Mutating a nanobody against a Xanthomonadaceae response regulator domain

The nanobody covers a mostly helical surface on a response regulatory domain-containing protein from Xanthomonadaceae. This surface is rich in acidic side chains, with a phenylalanine and a leucine among them and a loop at its edge.

The target sequence: MKPIRILLIEDNSTDAELIGFELEDAGIHCELVRVELRQELETALERHDWTLAICDSRLPGLGGEDAFALIRQTLPQLPVLFCTGGETDPESPLATTISQAHGHISKDCLSELVPAILKLRLF

The starting nanobody (VHH): QVQLVESGGGLVQAEGSLRLSCLVSGDVPDNFPAGWYRQAPGKQREFVARISRSGKPKYADSVRGRFTISKDNSKKTLYLQMGSLQPEDTAVYYCRLFSRPTYWGQGTQVTVSS

Predicted starting complex, target first:
């Protein structure tokens, strides 16, 4: 079976840990690699063996729109799920970007993360 | 309101054992991920161990094989069994509930004498 490698674009260590717990409890055995900064994301995208990216809406110095654009430019076949806290202005560019992704999970409802991943049929 | 209260700290000789407890009270789910951290004087707080919602543990390299994390969901209590204690394990130990927002206990002192 192909190894599952998940790129996590998330600067909050607690949120990253909670996402990891959801994957572990669901029996998803994967490599979860966290990046927090634009340069780290750029370096990570040099790899071509990612199964999925999970993206926060905001990082220091890198908005979710910009992160999504960078992923799409570099690895256009990589599925992206947004996993965000708080409310997003429905008329903002970020809301449009999220609607273009492969899915969106609220950090307040992390029980929906694994179902959303499975729906993508990546493994 | 959520509160975490550690107990079980104290003075112990090297190679000794202690069991820490962390009682979680307030409006929390019955099944919670949680962990232990520690802070020695003059150092930053560091990770010790965590346990997932389903009971899967992870440990810092420095304590693997000597410490065991567990929880009793019915008592809303997190445990840390510390064995083969060394002076470098001397620290204030804090429990943590992995929630949004995250919650911390007040800490319990563990002192390991040579």
């Amino acid at each position: 079976m192909k190894p599952i490698r998940i790129l996590l674009i998330e600067d909050n260590s607690t949120d990253a840990e909670l996402i990891g717990f959801e994957l572990e409890d669901a029996g998803i055995h994967c490599e979860l690699v966290r990046v927090e900064l634009r340069q780290e994301l750029e370096t990570a995208l040099e790899r071509h063996d990612w199964t999925l990216a999970i993206c926060d809406s905001r990082l220091p110095g890198l908005g979710g729109e910009d992160a999504f654009a960078l992923i799409r430019q570099t690895l256009p076949q990589l599925p992206v799920l947004f996993c965000t806290g708080g409310e997003t202005d429905p008329e903002s560019p970020l809301a449009t970007t999220i609607s273009q992704a492969h899915g969106h999970i609220s950090k307040d409802c992390l029980s929906e993360l694994v179902p959303a991943i499975l729906k993508l049929r990546l493994f | 309101q959520v509160q975490l209260v550690e107990s079980g700290g104290g003075l112990v000789q090297a190679e000794g054992s202690l069991r820490l407890s962390c009682l979680v009270s307030g409006d929390v789910p019955d099944n919670f991920p949680a962990g232990w951290y520690r802070q020695a004087p003059g150092k930053q707080r560091e990770f010790v161990a965590r346990i997932s919602r389903s009971g899967k543990p992870k440990y810092a390299d420095s304590v693997r094989g000597r410490f065991t994390i567990s929880k009793d969901n019915s008592k809303k209590t997190l445990y840390l069994q510390m064995g083969s204690l060394q002076p470098e394990d001397t620290a204030v130990y804090y429990c943590r509930l992995f929630s949004r927002p995250t919650y911390w206990g007040q800490g319990t002192q563990v002192t390991v004498s040579s």

Residues are numbered sequentially along each chain, without an antibody numbering scheme. The target's helical patch includes Thr14, Asp15, Glu17, Leu18, Phe21, Glu22, Glu24 and Asp25, and the loop supplies Lys107 and Asp108. Every structure and outcome here is a computed prediction, and none comes from an experiment. Each design makes one mutation in the current lead, initially the starting nanobody, and is compared with that lead.

1. What happens when R96N puts a short, neutral amide in CDR3? Result: The design ranks about level with the current lead. Arg96 forms a hydrogen bond with the target's Thr14 and a salt bridge with Glu17, whereas Asn96 keeps no steady contact. The binder's Arg50 and Lys58 pair with Glu17 instead, which may compensate, although CDR2 loses bonds to the target's Glu22 and Asp25.

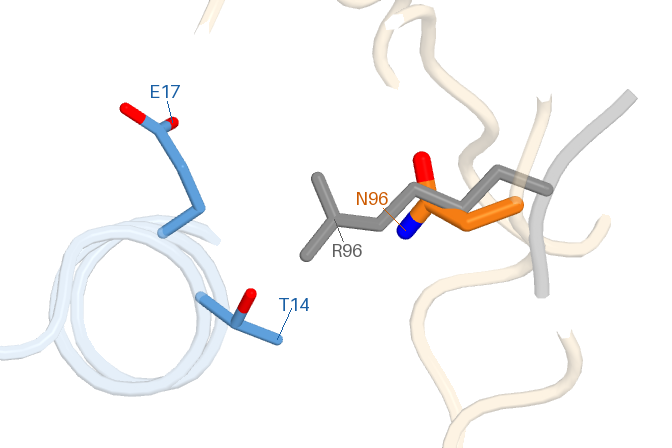
R96N near the target's Thr14 and Glu17, with the old side chain gray, the new one orange and target residues blue. In every panel, a dashed line is a polar contact in that particular model; the text goes by what most predictions agree on, which may be fewer bonds.

2. How does R50V, a small hydrophobic replacement in CDR2, compare? Result: The prediction is essentially unchanged. Val50 still lies against the target's Phe21 but cannot make the arginine's salt bridge with Glu24. The binder's Lys58 picks up Glu24, so a neighbor can apparently supply the missing charge.

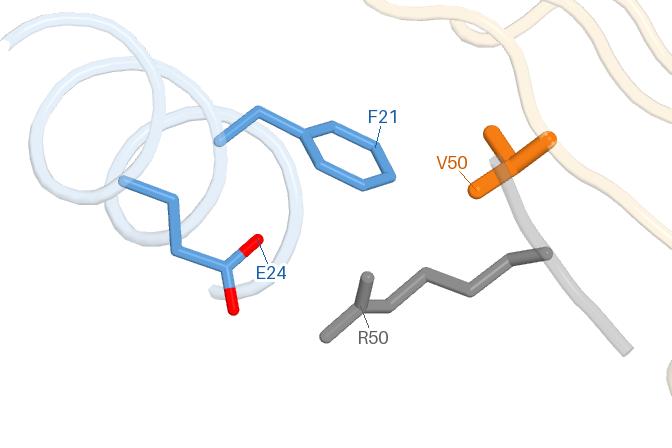
R50V beside the target's Phe21 and Glu24.

3. What does the rigid proline of S52P do to CDR2? Result: The design comes out neither ahead nor behind in the prediction. Ser52 touches the target's Phe21 and hydrogen-bonds to Asp25, while Pro52 simply rests against Asp25 in a shifted pose. The backbones of binder residues 53 and 54 lose their bonds to Asp25, but Arg50 gains a salt bridge to it, perhaps balancing the loss.

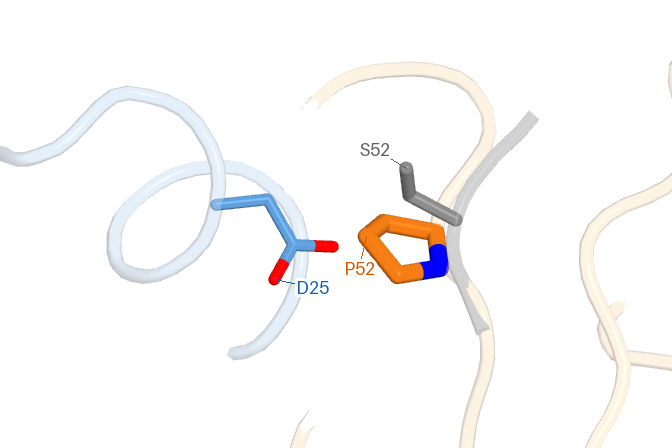
S52P near the target's Asp25, with the old binder laid onto the new pose.

4. And if S52R places a long, positive side chain there? Result: The ranking again holds about steady. Arg52 gives up the serine's contact with the target's Phe21 and makes a salt bridge with Asp25, as does the binder's Arg50. The backbone bonds from residues 53 and 54 to Asp25 disappear, so the new charge pairs seem only to substitute for what is lost.

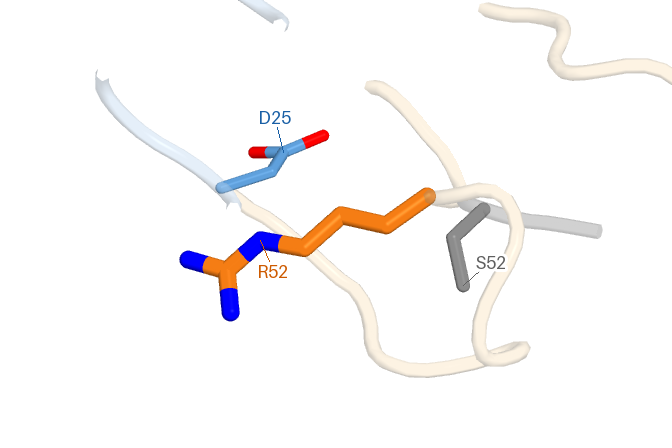
S52R near the target's Asp25, with the old binder laid onto the new pose.

5. What about S52A, which removes only the hydroxyl? Result: This design ranks lower, and its placement on the target is uncertain. Alanine cannot make the serine's hydrogen bond to the target's Asp25, but neither can proline, which is tolerated. Proline and arginine may find alternative arrangements that alanine does not, though the contacts leave this unsettled.

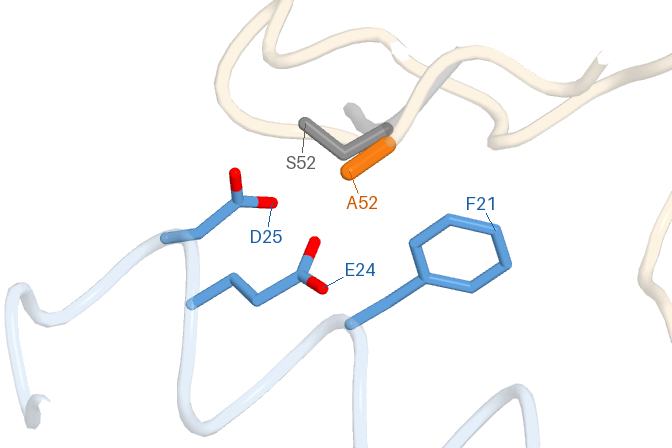
S52A laid onto the earlier design's pose, near the target's Phe21, Glu24 and Asp25.

6. How does R53N fare, exchanging a CDR2 charge for an amide? Result: The modelled interaction is about as strong as before. Asn53 loses the arginine's salt bridge with the target's Glu22 but keeps the backbone hydrogen bond to Asp25. That salt bridge therefore looks dispensable.

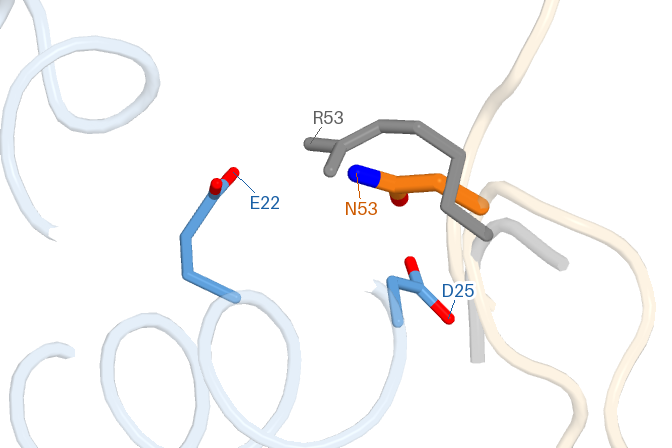
R53N beside the target's Glu22 and Asp25.

7. What follows when R53D makes the same position acidic? Result: The modelled interface deteriorates, and no reliable pose emerges. Aspartate is about the size of the tolerated asparagine, but it would bring negative charge to where Arg53 meets the target's Glu22 and Asp25. Repulsion is a plausible cause.

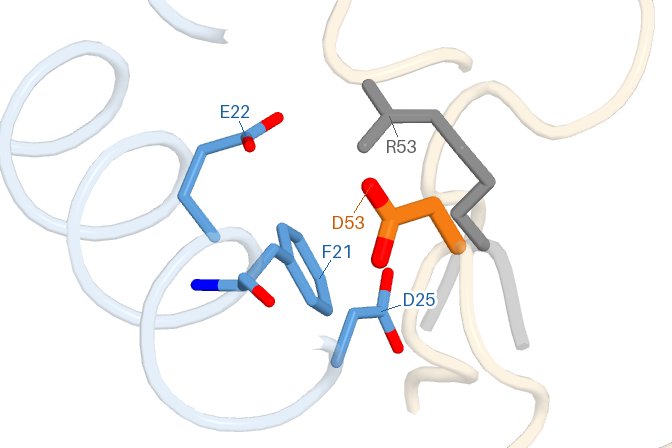
R53D laid onto the earlier design's pose, near the target's Phe21, Glu22 and Asp25.

8. What is the effect of F98L, which makes an aromatic CDR3 residue aliphatic? Result: The design roughly ties with the current lead. Phe98 lies against the target's Glu17 and Phe21, and Leu98 against Leu18 and Phe21. The binder's Pro33 and Ser52 lose touch with Phe21, yet leucine seems to cover this hydrophobic spot adequately.

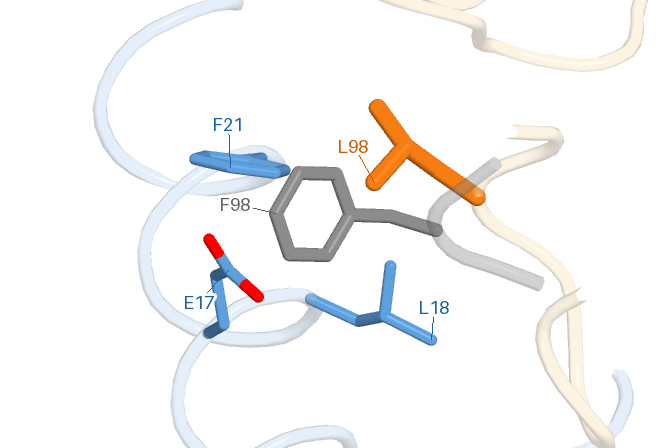
F98L among the target's Glu17, Leu18 and Phe21.

9. Where does S54R, an extra positive charge in CDR2, leave the design? Result: Its rank is much the same. Ser54 hydrogen-bonds to the target's Asp25 through both backbone and side chain. Arg54 stays against Asp25 and bonds to that residue's backbone, forming no salt bridge. Placing a positive charge near an acid does not ensure that they pair.

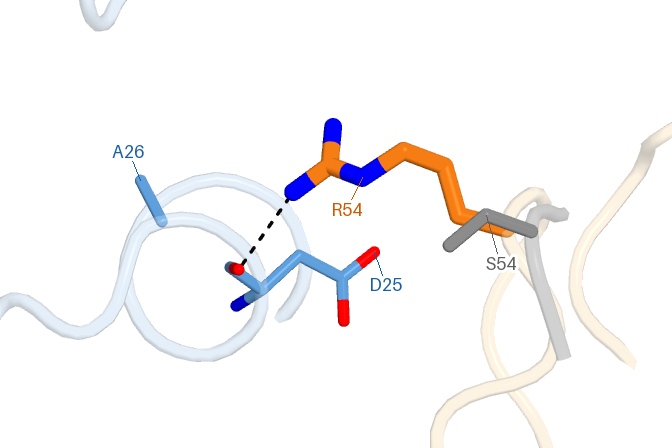
S54R near the target's Asp25 and Ala26, with the old binder laid onto the new pose.

10. What happens when R53L makes position 53 hydrophobic? Result: The design comes out behind in the prediction, without a dependable pose. Losing the salt bridge to the target's Glu22 cannot be the whole reason, since asparagine loses it too. Taken together, the variants suggest that this acidic neighborhood suits a polar side chain, either neutral or positive.

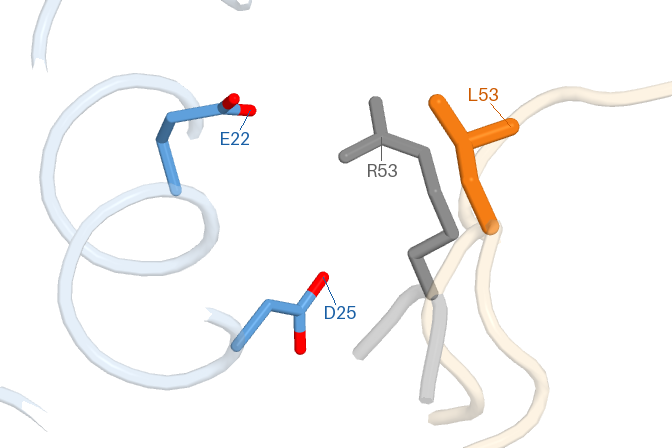
R53L with the target's Glu22 and Asp25.

11. How does R96K, one basic residue for another in CDR3, compare? Result: There is no clear change in rank. Lys96 retains the salt bridge with the target's Glu17 and drops the hydrogen bond to Thr14, which the binder's Thr102 takes over. As with asparagine, a neighbor appears to fill the gap.

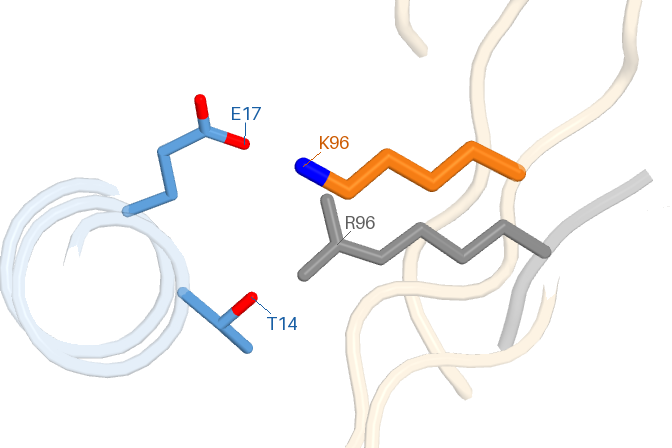
R96K beside the target's Thr14 and Glu17.

12. What does reversing a CDR3 charge with R100E do? Result: The modelled interaction gets weaker, and the pose becomes uncertain. Arg100 forms salt bridges with the target's Asp15 and Asp108 while lying along Leu18 and Lys107, linking the helical patch to the loop. Glutamate would face both acids with a like charge, and is probably repelled.

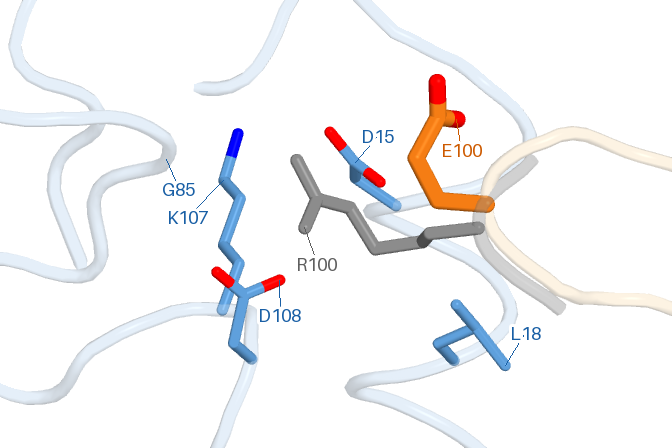
R100E laid onto the earlier design's pose, near the target's Asp15, Leu18, Gly85, Lys107 and Asp108.

13. What comes of R50Y, which brings an aromatic ring into CDR2? Result: The design ranks far lower and cannot be placed on the target with confidence. Arg50 touches the target's Phe21 and pairs with Glu24, but valine shows that its charge can be spared. The likelier problem is shape: a broad, rigid ring may not fit where a flexible arginine or a small valine does.

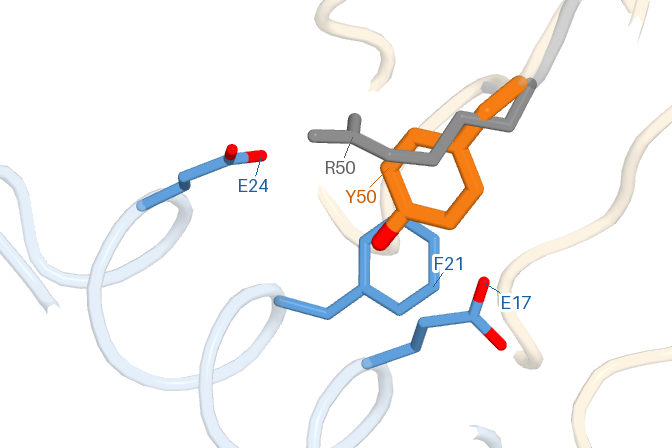
R50Y laid onto the earlier design's pose, near the target's Glu17, Phe21 and Glu24.

14. How does F98W, a larger ring system in CDR3, fare? Result: The modelled interface improves, and this design becomes the current lead. Trp98 keeps the contact with the target's Phe21, reaches Leu18 and hydrogen-bonds to Glu17, which Phe98 only touches. Leucine also reaches Leu18 without any gain, so the indole's hydrogen-bond donor or its greater area probably matters. CDR2 adjusts as well: the binder's Lys58 pairs with Glu24, while Arg53 loses its backbone bond to Asp25 and touches the target's Ser111.

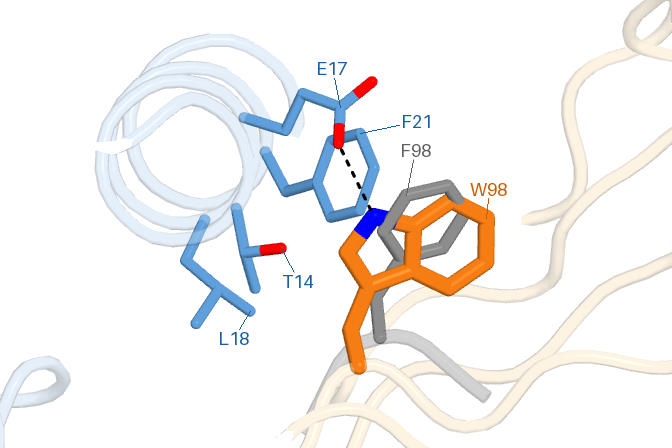
F98W among the target's Thr14, Glu17, Leu18 and Phe21.

15. With Trp98 carried forward, what does S54H do in CDR2? Result: The design stays about even with the current lead. His54 gives up the serine's hydrogen bond to the target's Asp25 and only grazes Glu22. Together with the arginine variant, this suggests that the serine's hydroxyl is not essential.

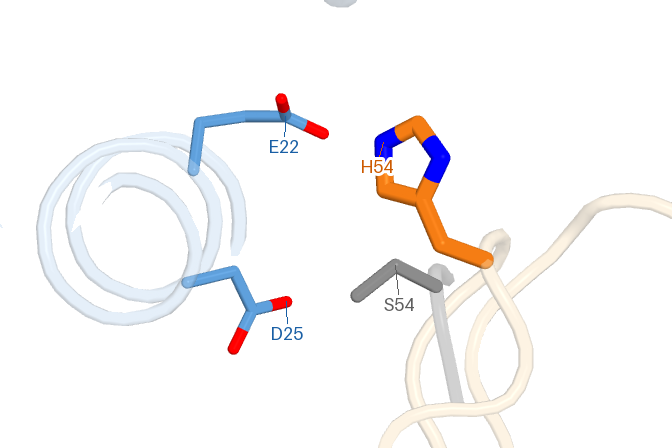
S54H near the target's Glu22 and Asp25.

16. What happens when K56I swaps a CDR2 charge for a branched hydrocarbon? Result: The design comes out ahead in the prediction and takes over as the current lead. In the previous lead, Lys56 touches the target's Asp25 and bonds to its backbone, making no salt bridge. Ile56 rests against Glu24 instead, presumably along its nonpolar stem. The binder's Ser52 returns to Phe21, Arg53 regains its backbone bond to Asp25 and Ser54 settles against Asp25, while the Lys58 salt bridge and the contact with the target's Ser111 go. The gain may come from a better-seated CDR2.

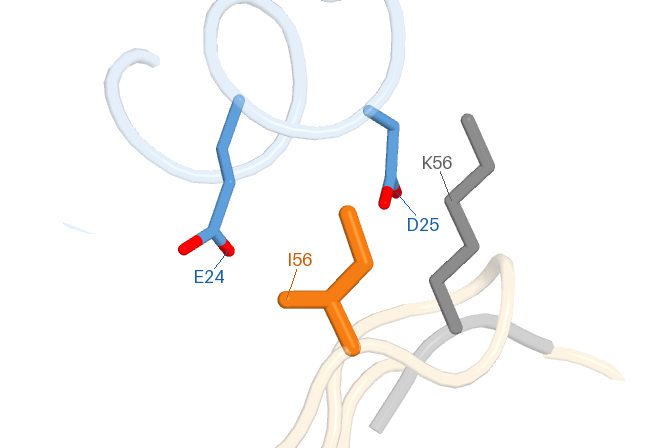
K56I beside the target's Glu24 and Asp25.

17. On top of Trp98 and Ile56, what is the effect of S99Q in CDR3? Result: The design ranks higher, making it the current lead. Serine and glutamine alike only brush the target's Thr14, so the contacts do not explain the improvement.

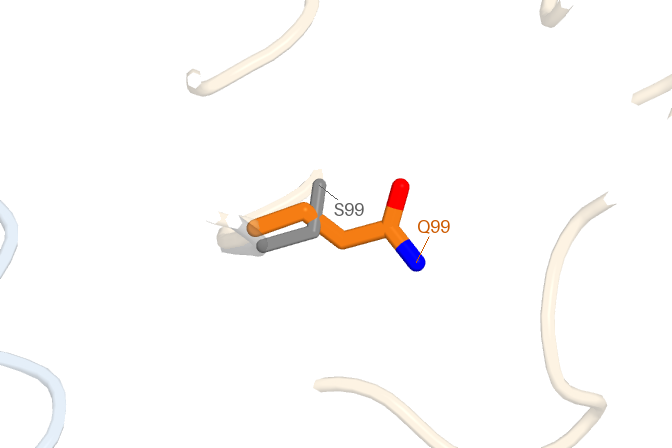
S99Q, with no target residue close enough to be drawn.

18. How does I51R, a hydrophobic-to-basic change in CDR2, compare? Result: The prediction hardly moves, and the current lead stays. Both Ile51 and Arg51 have only marginal contact with the target's Phe21, and the added charge finds no partner on the target.

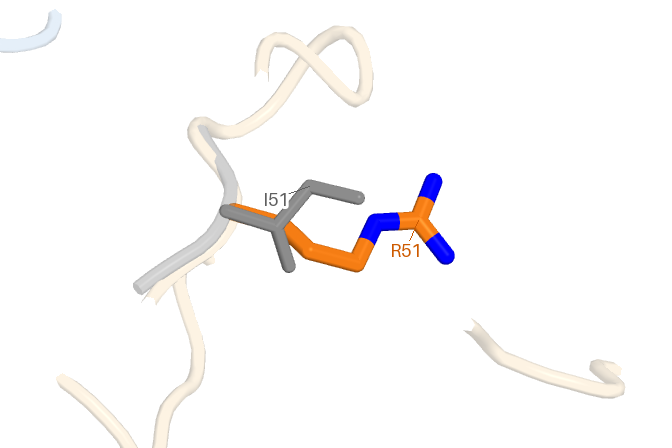
I51R, with no target residue close enough to be drawn.

The best design overall carries F98W, K56I and S99Q. It ranks far higher than the starting nanobody, and its interface is predicted with confidence.

Its sequence: QVQLVESGGGLVQAEGSLRLSCLVSGDVPDNFPAGWYRQAPGKQREFVARISRSGIPKYADSVRGRFTISKDNSKKTLYLQMGSLQPEDTAVYYCRLWQRPTYWGQGTQVTVSS

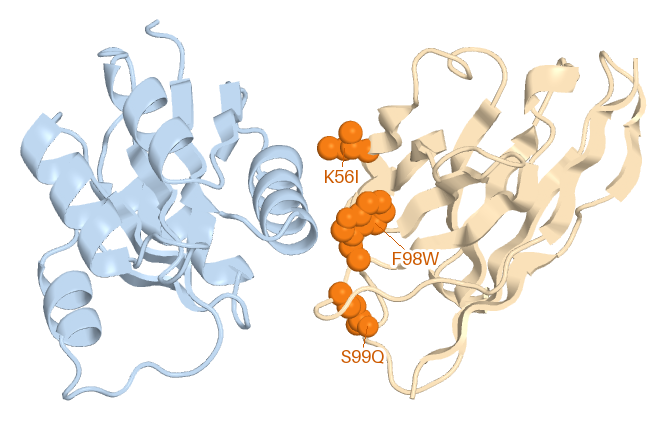
The whole final complex, with the target pale blue, the binder pale orange and the side chains that differ from the start as orange spheres.

What does this target want from a binder? The predictions favor a covered hydrophobic center with polar and basic groups around it. The binder's Pro33, Arg50, Ser52 and Trp98 gather around the target's Phe21, and tryptophan is the best residue tried at 98, where it also hydrogen-bonds to Glu17. In CDR3, Arg100 bridges the target's Asp15 and Asp108, while Arg96 engages Thr14 and Glu17 but can give way to lysine or asparagine. Glutamine is preferred to serine at 99, for reasons that remain unclear.

In CDR2, the predictions favor keeping binder residues 52 to 54 around the target's Asp25, with isoleucine at 56 against Glu24. Position 50 accepts arginine or valine, 52 serine, proline or arginine, 53 arginine or asparagine, and 54 serine, arginine or histidine. They disfavor acids at 53 and 100, leucine at 53, alanine at 52 and, most strongly, tyrosine at 50. Although the surface is acidic, none of the added arginines improves the prediction, so positive charge is best kept where it already has a well-placed partner.